# Substitutions in a nanobody against the Alteromonadaceae UPF0102 protein NLF92_03020

The site on NLF92_03020, a UPF0102 protein from Alteromonadaceae, posed a mixed chemical problem. A helix presented lysine and arginine among nonpolar side chains, while a nearby strand offered backbone hydrogen bonds. A binder had to bury hydrophobic surface without stranding polar groups. Every structure and effect on binding described here came from computation rather than experiment.

Target sequence, possibly a single domain: MAQNNAQFAYARGLLVEQKVARYLQSKGLILVTQNFSAKCGEIDLVMRDKATWVFVEVKYRKKGSHGTALEQFTAQKRRKLTAAIYVFMAKYNLNPNHVEHRIDLVAIDGNKARWLTSI

Starting nanobody: EVQLQASGGGFVQPGGSLRLSCAASGYTSNFLEMGWFRQAPGKEREFVSAIDLFNPGITYYADSVKGRFTISRDNSKNTVYLQMNSLRAEDTATYYCAPLVLERVGAGSPPYDYWGQGTQVTVSS

Here is the predicted structure of the unmutated complex.
Amino acid sequence: MAQNNAQFAYARGLLVEQKVARYLQSKGLILVTQNFSAKCGEIDLVMRDKATWVFVEVKYRKKGSHGTALEQFTAQKRRKLTAAIYVFMAKYNLNPNHVEHRIDLVAIDGNKARWLTSI
Amino acid sequence: EVQLQASGGGFVQPGGSLRLSCAASGYTSNFLEMGWFRQAPGKEREFVSAIDLFNPGITYYADSVKGRFTISRDNSKNTVYLQMNSLRAEDTATYYCAPLVLERVGAGSPPYDYWGQGTQVTVSS
């Protein structure tokens, strides 16, 4: 049986979300909730950066798809994430036109994790 | 800039022991994990062990090394160790250490490859 990187990446990916949250908290963000789920999509981490709501997507890939997978996945995945964000905001009585919010991506490629703000 | 140095390899008879060291220089505050990997000639690099750098009691091992290898950390020296006991011929490989690193993009730092030089472990009678 081959021990492929995808199996190890999945297991580490679940724990990596917790590590990402801890790291972002060390940078001053406050964790509100994890793994918010709606029928239209999911949000990995919901955080606060002072008055701004920060919705974080954590994506773990090891030399699977091309670097383009992160870029291409962003369009459709972004639409699903955006839909979930509006469900979250409605549920918590947050008006998207009056409340500062942003989407951040933590992209994990092998042993490197890159935090891209305001994507 | 972070530099990684893996050391401690050598020749050992089956059943013997070796202790590998991975020293990190420079800033390591954004390292989330430190891992050991190995690659035998003609084979793909495979995971061996990893240690959580925030919670060092959390460790991971490949099934093939559980019970024989122990990963640990010395905080004062920014060094991670791999104690390898009951070594077998199939453990022969070049061993590499690599961190899982989280960096904010656009903070003035280009992406770096943190894979250091490996250290050779040869188990032969």
């Amino acid at each position: 049986m081959a021990q492929n990187n995808a199996q190890f990446a999945y297991a580490r990916g679940l724990l990596v979300e917790q590590k990402v949250a801890r790291y972002l908290q060390s940078k001053g963000l406050i964790l509100v909730t994890q793994n918010f789920s709606a029928k239209c999509g999911e949000i990995d981490l919901v955080m606060r950066d002072k008055a701004t709501w920060v919705f974080v997507e954590v994506k773990y890939r090891k030399k699977g798809s091309h670097g383009t997978a992160l870029e291409q996945f962003t369009a459709q995945k972004r639409r699903k994430l955006t839909a979930a964000i509006y469900v979250f905001m409605a549920k918590y009585n947050l008006n998207p036109n009056h409340v500062e919010h942003r989407i951040d991506l933590v992209a994990i490629d092998g042993n490197k994790a890159r935090w891209l703000t305001s994507i | 800039e972070v530099q990684l140095q893996a050391s401690g390899g050598g020749f050992v008879q089956p059943g013997g022991s070796l202790r590998l060291s991975c020293a990190a220089s420079g800033y390591t505050s954004n390292f989330l994990e430190m891992g050991w990997f190995r690659q035998a000639p003609g084979k793909e690099r495979e995971f061996v062990s990893a240690i959580d750098l925030f919670n060092p009691g959390i460790t991971y091992y490949a099934d093939s090394v559980k019970g024989r290898f122990t990963i640990s950390r010395d905080n004062s020296k920014n060094t991670v160790y791999l104690q390898m006991n009951s070594l077998r011929a199939e453990d022969t490989a070049t061993y590499y250490c690599a961190p899982l690193v989280l960096e904010r993009v656009g903070a003035g730092s280009p992406p770096y490859d943190y894979w250091g030089q490996g250290t050779q472990v040869t188990v032969s009678s």

Numbering is sequential along each chain and follows no antibody scheme. Initially, the binder's CDR3 paired its backbone with the target strand from Asn111 to Trp115, while binder Glu33 and Asp52 formed salt bridges with basic target residues. Each round introduced substitutions into the baseline, the best binder up to that point.

## Round 1: Leu100 to Glu, Leu102 to Met, Arg104 to Ser

Changing Leu100 to Glu, Leu102 to Met and Arg104 to Ser appeared, in the model, to hurt binding. These CDR3 side chains had lain against the target: Leu100 against Asn111, Leu102 against Tyr23 and Ala113, and Arg104 against Trp115. The variant could not be placed reliably. Adding charge and removing packing surface may both have contributed, and the starting design was kept.

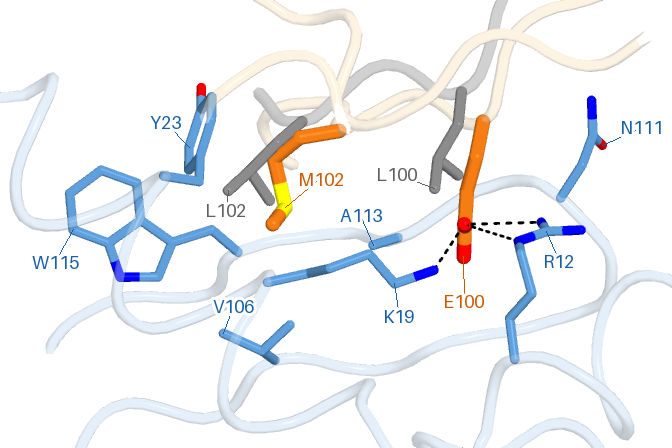
Leu102 to Met and Leu100 to Glu, with old side chains gray, new ones orange and target residues, including Tyr23, Asn111 and Ala113, blue. In every panel, a dashed line is a polar contact in that particular model; a bond that most other predictions lack is treated as absent in the text.

## Round 2: Ala98 to Glu, Pro99 to Leu, Tyr112 to Arg

After Ala98 to Glu, Pro99 to Leu and Tyr112 to Arg, the binder showed a large loss in predicted affinity. In CDR3, Ala98 had grazed target Asn111, while Pro99 and Tyr112 had made backbone hydrogen bonds to target Asn111 and Lys112, respectively. No dependable pose emerged, perhaps because the loop's shape was disturbed. The baseline stood.

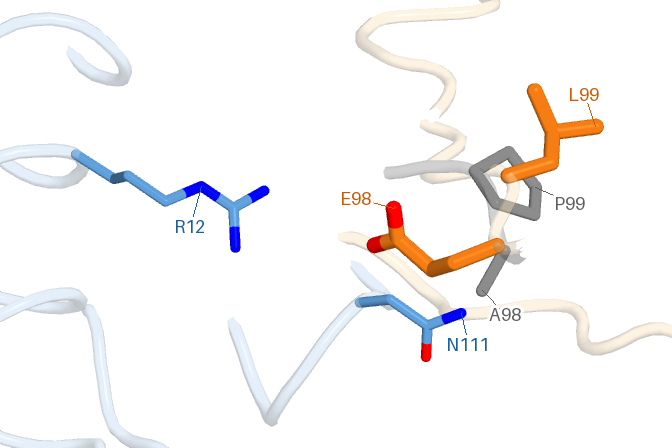
Ala98 to Glu and Pro99 to Leu, laid onto the earlier pose, with target Arg12 and Asn111.

## Round 3: Leu100 to Phe

With Leu100 changed to Phe, computed binding improved relative to the baseline. Leucine had packed only against target Asn111, whereas the ring also reached Val16, Ile108, Lys112 and Ala113. The larger nonpolar side chain probably filled a partly hydrophobic recess between helix and strand. This variant became the baseline.

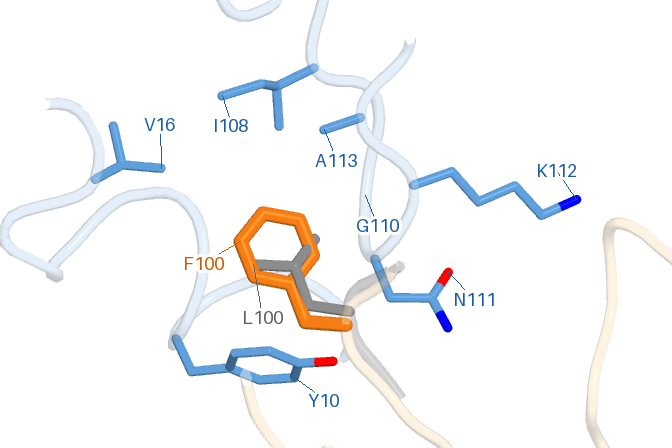
Leu100 to Phe with target Val16, Ile108, Asn111, Lys112 and Ala113.

## Round 4: Asn30 to Met, Leu102 to Trp, Tyr112 to Trp

Combining Asn30 to Met, Leu102 to Trp and Tyr112 to Trp was predicted to hurt binding severely. Asn30 in CDR1 had rested on target Tyr23, Leu102 had fitted among target Val20, Tyr23 and Ala113, and Tyr112 had only brushed target Lys112. The variant's placement was uncertain. Crowding at position 102 was one plausible cause, though it was not isolated, and all three substitutions were discarded.

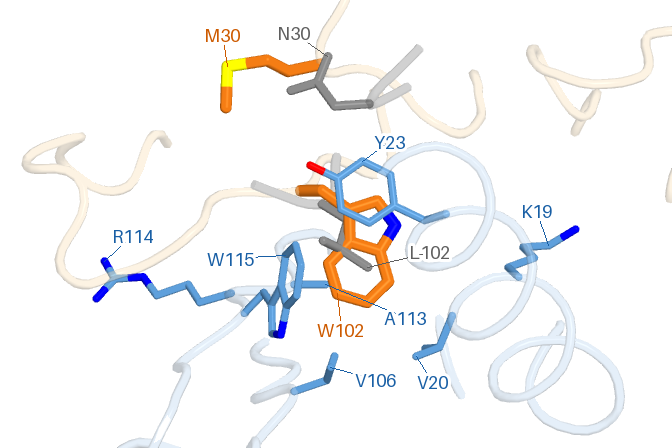
Leu102 to Trp and Asn30 to Met with target Val20, Tyr23 and Ala113.

## Round 5: Pro99 to His

After Pro99 to His, modelled affinity fell far below the baseline. The proline had made a backbone hydrogen bond to target Asn111, and the variant had no convincing pose. Histidine can offer the same backbone carbonyl, so its bulk or the loss of proline's rigidity may have been responsible, consistent with round 2. Pro99 was retained.

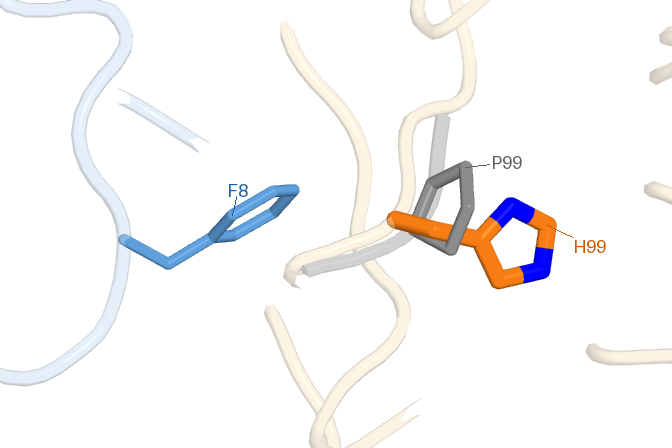
Pro99 to His with target Phe8.

## Round 6: Glu33 to Phe

With Glu33 changed to Phe, predicted binding deteriorated sharply. This CDR1 glutamate had packed against target Lys19 and formed a salt bridge with it. Phenylalanine removed the charge and added a rigid ring, and no reliable complex was obtained. Which of those changes mattered was unclear, and the baseline was unchanged.

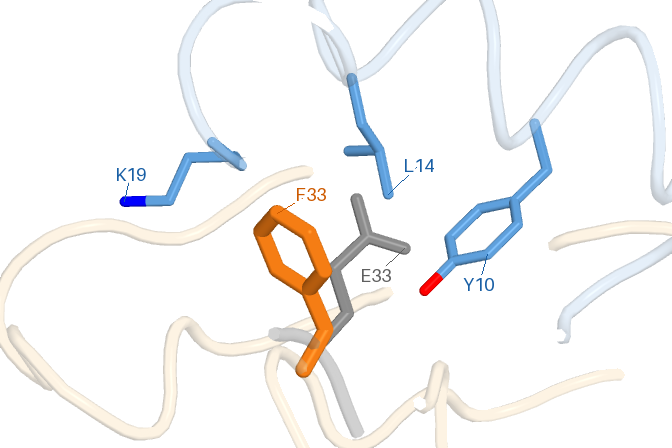
Glu33 to Phe with target Tyr10, Leu14 and Lys19.

## Round 7: Phe54 to Tyr, Leu102 to Ile, Gly106 to Ser

Together, Phe54 to Tyr, Leu102 to Ile and Gly106 to Ser appeared to help binding in the model. The pose shifted, yet the CDR2 ring at position 54 still lay against target Arg22, and Ile102 kept leucine's target partners, Val20, Tyr23 and Ala113. Binder position 106 made no persistent contact before or after. The contacts did not explain the gain, and all three substitutions entered the baseline.

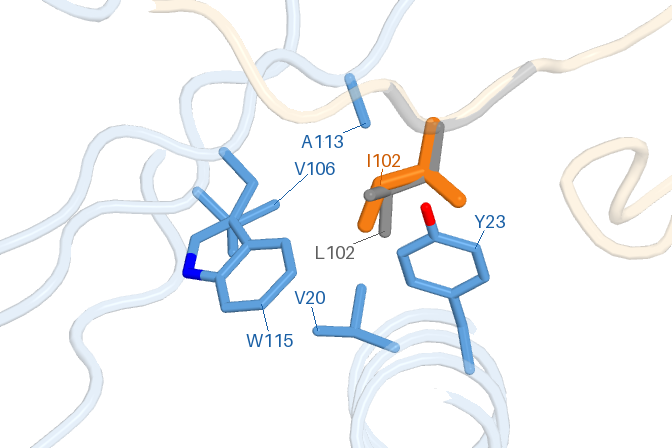
Leu102 to Ile with target Val20, Tyr23 and Ala113.

## Round 8: Phe100 to Tyr, Ala107 to Pro, Tyr112 to Glu

After Phe100 to Tyr, Ala107 to Pro and Tyr112 to Glu, the binder lost much of its predicted affinity. Tyr100 kept target Ile108, Asn111 and Lys112 but lost Val16 and Ala113, and Glu112 lacked the former backbone hydrogen bond to target Lys112. New packing of binder Pro107 on target Leu116, and of framework Phe37 on target Phe8, apparently did not compensate. The set was dropped.

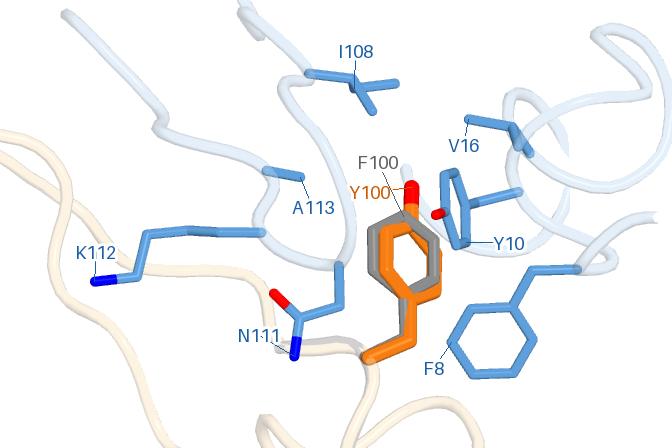
Phe100 to Tyr with target Phe8, Val16, Ile108, Asn111 and Ala113.

## Round 9: Phe100 to Tyr

With Phe100 to Tyr alone, computed binding deteriorated greatly. The pose shifted, and the ring again lost target Val16 and Ala113. In this background the added hydroxyl probably fitted poorly in the nonpolar recess, which could also account for round 8. Phe100 stayed in the baseline.

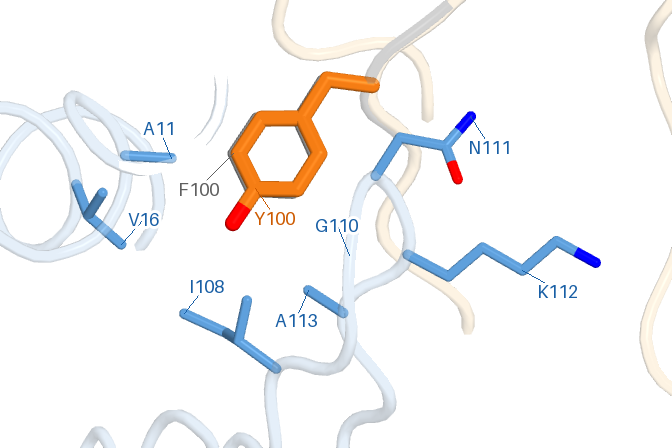
Phe100 to Tyr with target Val16, Ile108, Asn111, Lys112 and Ala113.

## Round 10: Tyr54 to Phe, Ile102 to Leu, Val105 to Thr

Changing Tyr54 to Phe, Ile102 to Leu and Val105 to Thr was predicted to weaken binding. Both reversions kept their contacts, and Thr105, like valine, packed against target Arg114 and paired its backbone with target Trp115. Elsewhere, binder Val101 lost its packing against target Lys112. The strand may have sat less snugly, but no single substitution could be blamed and none was kept.

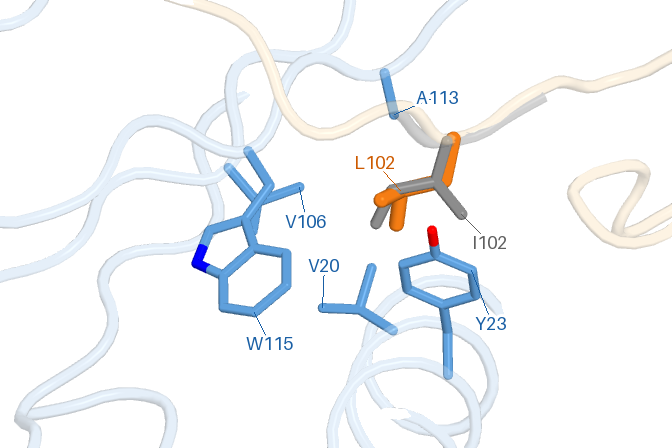
Ile102 to Leu with target Val20, Tyr23 and Ala113.

## Round 11: Asn55 to Asp

After Asn55 to Asp, the binder remained roughly level with the baseline in predicted affinity. Both CDR2 side chains only skimmed target Arg22. The new negative charge formed no salt bridge and was probably too peripheral to matter. Asn55 was retained.

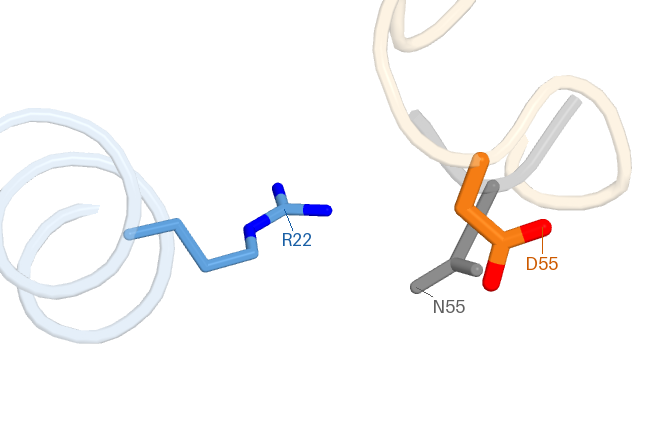
Asn55 to Asp with target Arg22.

## Round 12: Leu32 to Ile, Glu33 to Leu, Phe100 to Tyr

With Leu32 to Ile, Glu33 to Leu and Phe100 to Tyr, modelled binding improved, and the variant became the baseline. In a shifted pose, Ile32 added target Leu15 and Tyr23 to the existing Lys19 contact. Leu33 gave up the salt bridge but packed against target Leu14 and Lys19. Tyr100 left the recess occupied by phenylalanine, packing against target Ala11, Leu14, Leu15 and Asn111 and hydrogen bonding to the Ala11 backbone. The binder's Phe47 exchanged target Phe8 for Arg12 and Leu14, and its Tyr60 also reached Leu14.

Because Tyr100 alone had been unfavorable, the CDR1 substitutions probably enabled an arrangement in which its hydroxyl had a partner. The Glu33 salt bridge was dispensable in this combination, suggesting that ring size or shape had contributed in round 6.

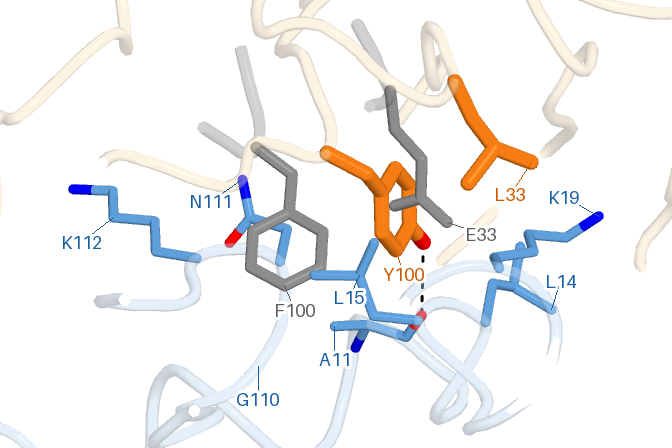
Phe100 to Tyr and Glu33 to Leu with target Ala11, Leu14, Leu15, Lys19 and Asn111.

## Round 13: Ser29 to Gly, Glu103 to Asp, Ser109 to Leu

Combining Ser29 to Gly, Glu103 to Asp and Ser109 to Leu appeared to hurt computed binding badly. The serines had been marginal, Ser29 near target Tyr23 and Lys27 and Ser109 near target Arg114, whereas Glu103 had paired its backbone with target Ala113 and Trp115. No trustworthy pose remained. Aspartate's low strand propensity was a possible, unisolated cause, and the baseline stood.

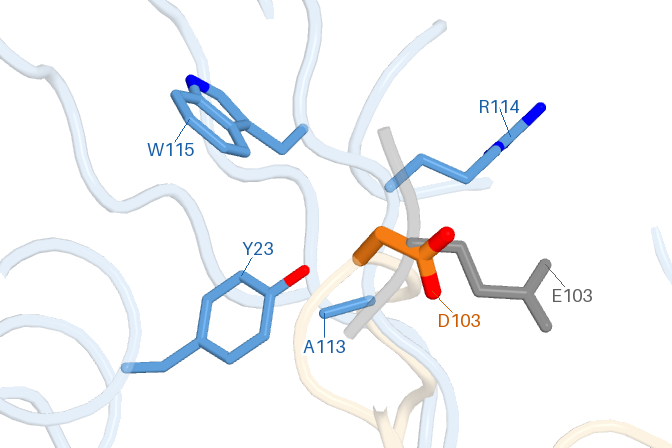
Glu103 to Asp, laid onto the earlier pose, with target Ala113, Arg114 and Trp115.

## Round 14: Asn55 to Tyr, Ile102 to Trp, Asp113 to Gln

After Asn55 to Tyr, Ile102 to Trp and Asp113 to Gln, predicted affinity dropped steeply. Asn55 and Asp113 had only grazed target Arg22 and Lys112, respectively. Ile102 had packed among target Val20, Tyr23 and Ala113, with a backbone hydrogen bond to Tyr23. The variant could not be positioned with confidence and was discarded. As in round 4, tryptophan may have been too large, although it was never tested alone.

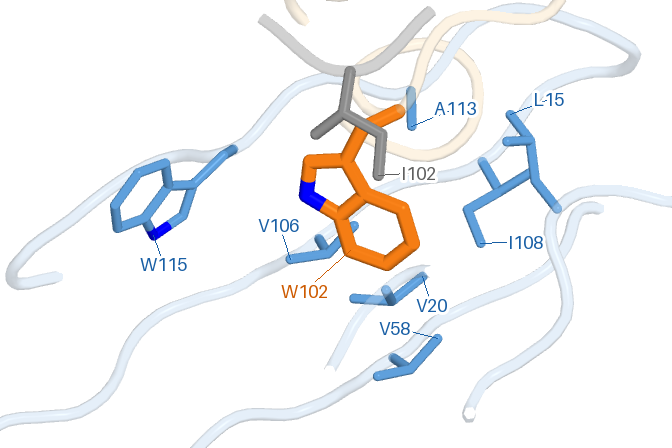
Ile102 to Trp, laid onto the earlier pose, with target Val20, Ala113 and Trp115.

## Round 15: Ala107 to Pro

With Ala107 changed to Pro, modelled binding was essentially unchanged. This CDR3 alanine had brushed target Leu116, and proline made no lasting contact, consistent with a position outside the core interface. Ala107 was retained.

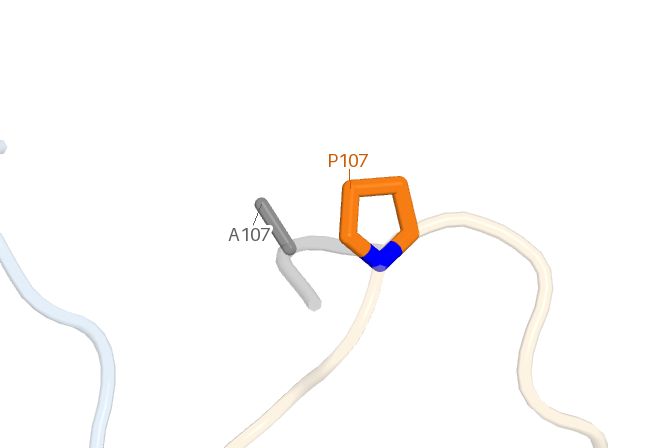
Ala107 to Pro, with the old binder laid onto the new pose and no target residue close enough to draw.

## The resulting design

The best design came from round 12. It had a confidently modelled interface and was predicted to bind far better than the start, from which it differed by Leu32 to Ile, Glu33 to Leu, Phe54 to Tyr, Leu100 to Tyr, Leu102 to Ile and Gly106 to Ser.

Final nanobody: EVQLQASGGGFVQPGGSLRLSCAASGYTSNFILMGWFRQAPGKEREFVSAIDLYNPGITYYADSVKGRFTISRDNSKNTVYLQMNSLRAEDTATYYCAPYVIERVSAGSPPYDYWGQGTQVTVSS

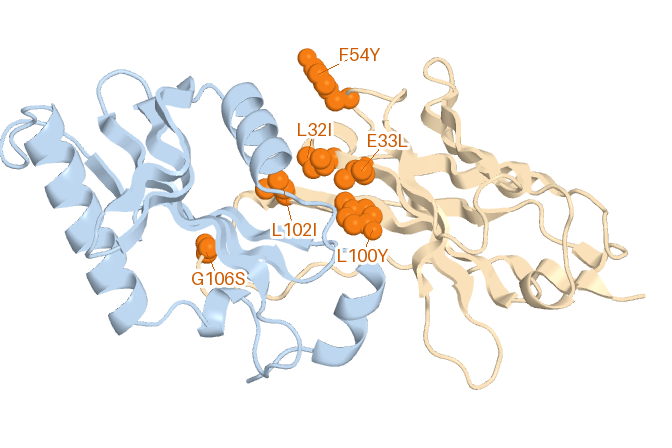
The final complex, with the target pale blue, the binder pale orange and side chains differing from the start as orange spheres.

## What the predictions favored

The predictions favored a CDR3 whose Val101, Glu103 and Val105 paired through their backbones with target Asn111, Ala113 and Trp115. They favored proline at binder position 99 and a medium-sized aliphatic side chain at 102, facing target Val20, Tyr23 and Ala113. Position 100 suited an aromatic ring: phenylalanine in the recess by target Val16 and Ile108, or tyrosine bonded to target Ala11 when accompanied by Ile32 and Leu33. Those two aliphatic residues covered target Leu14, Leu15 and Lys19. Binder Asp52, never varied, maintained salt bridges to target Lys19 and Arg22, with an aromatic ring at 54 against Arg22.

The predictions argued against replacing Pro99, placing phenylalanine at 33 or introducing Tyr100 alone. Tryptophan at 102 and aspartate at 103 were also suspect, though seen only in combinations. Single substitutions at peripheral positions 55 and 107 offered no predicted gain.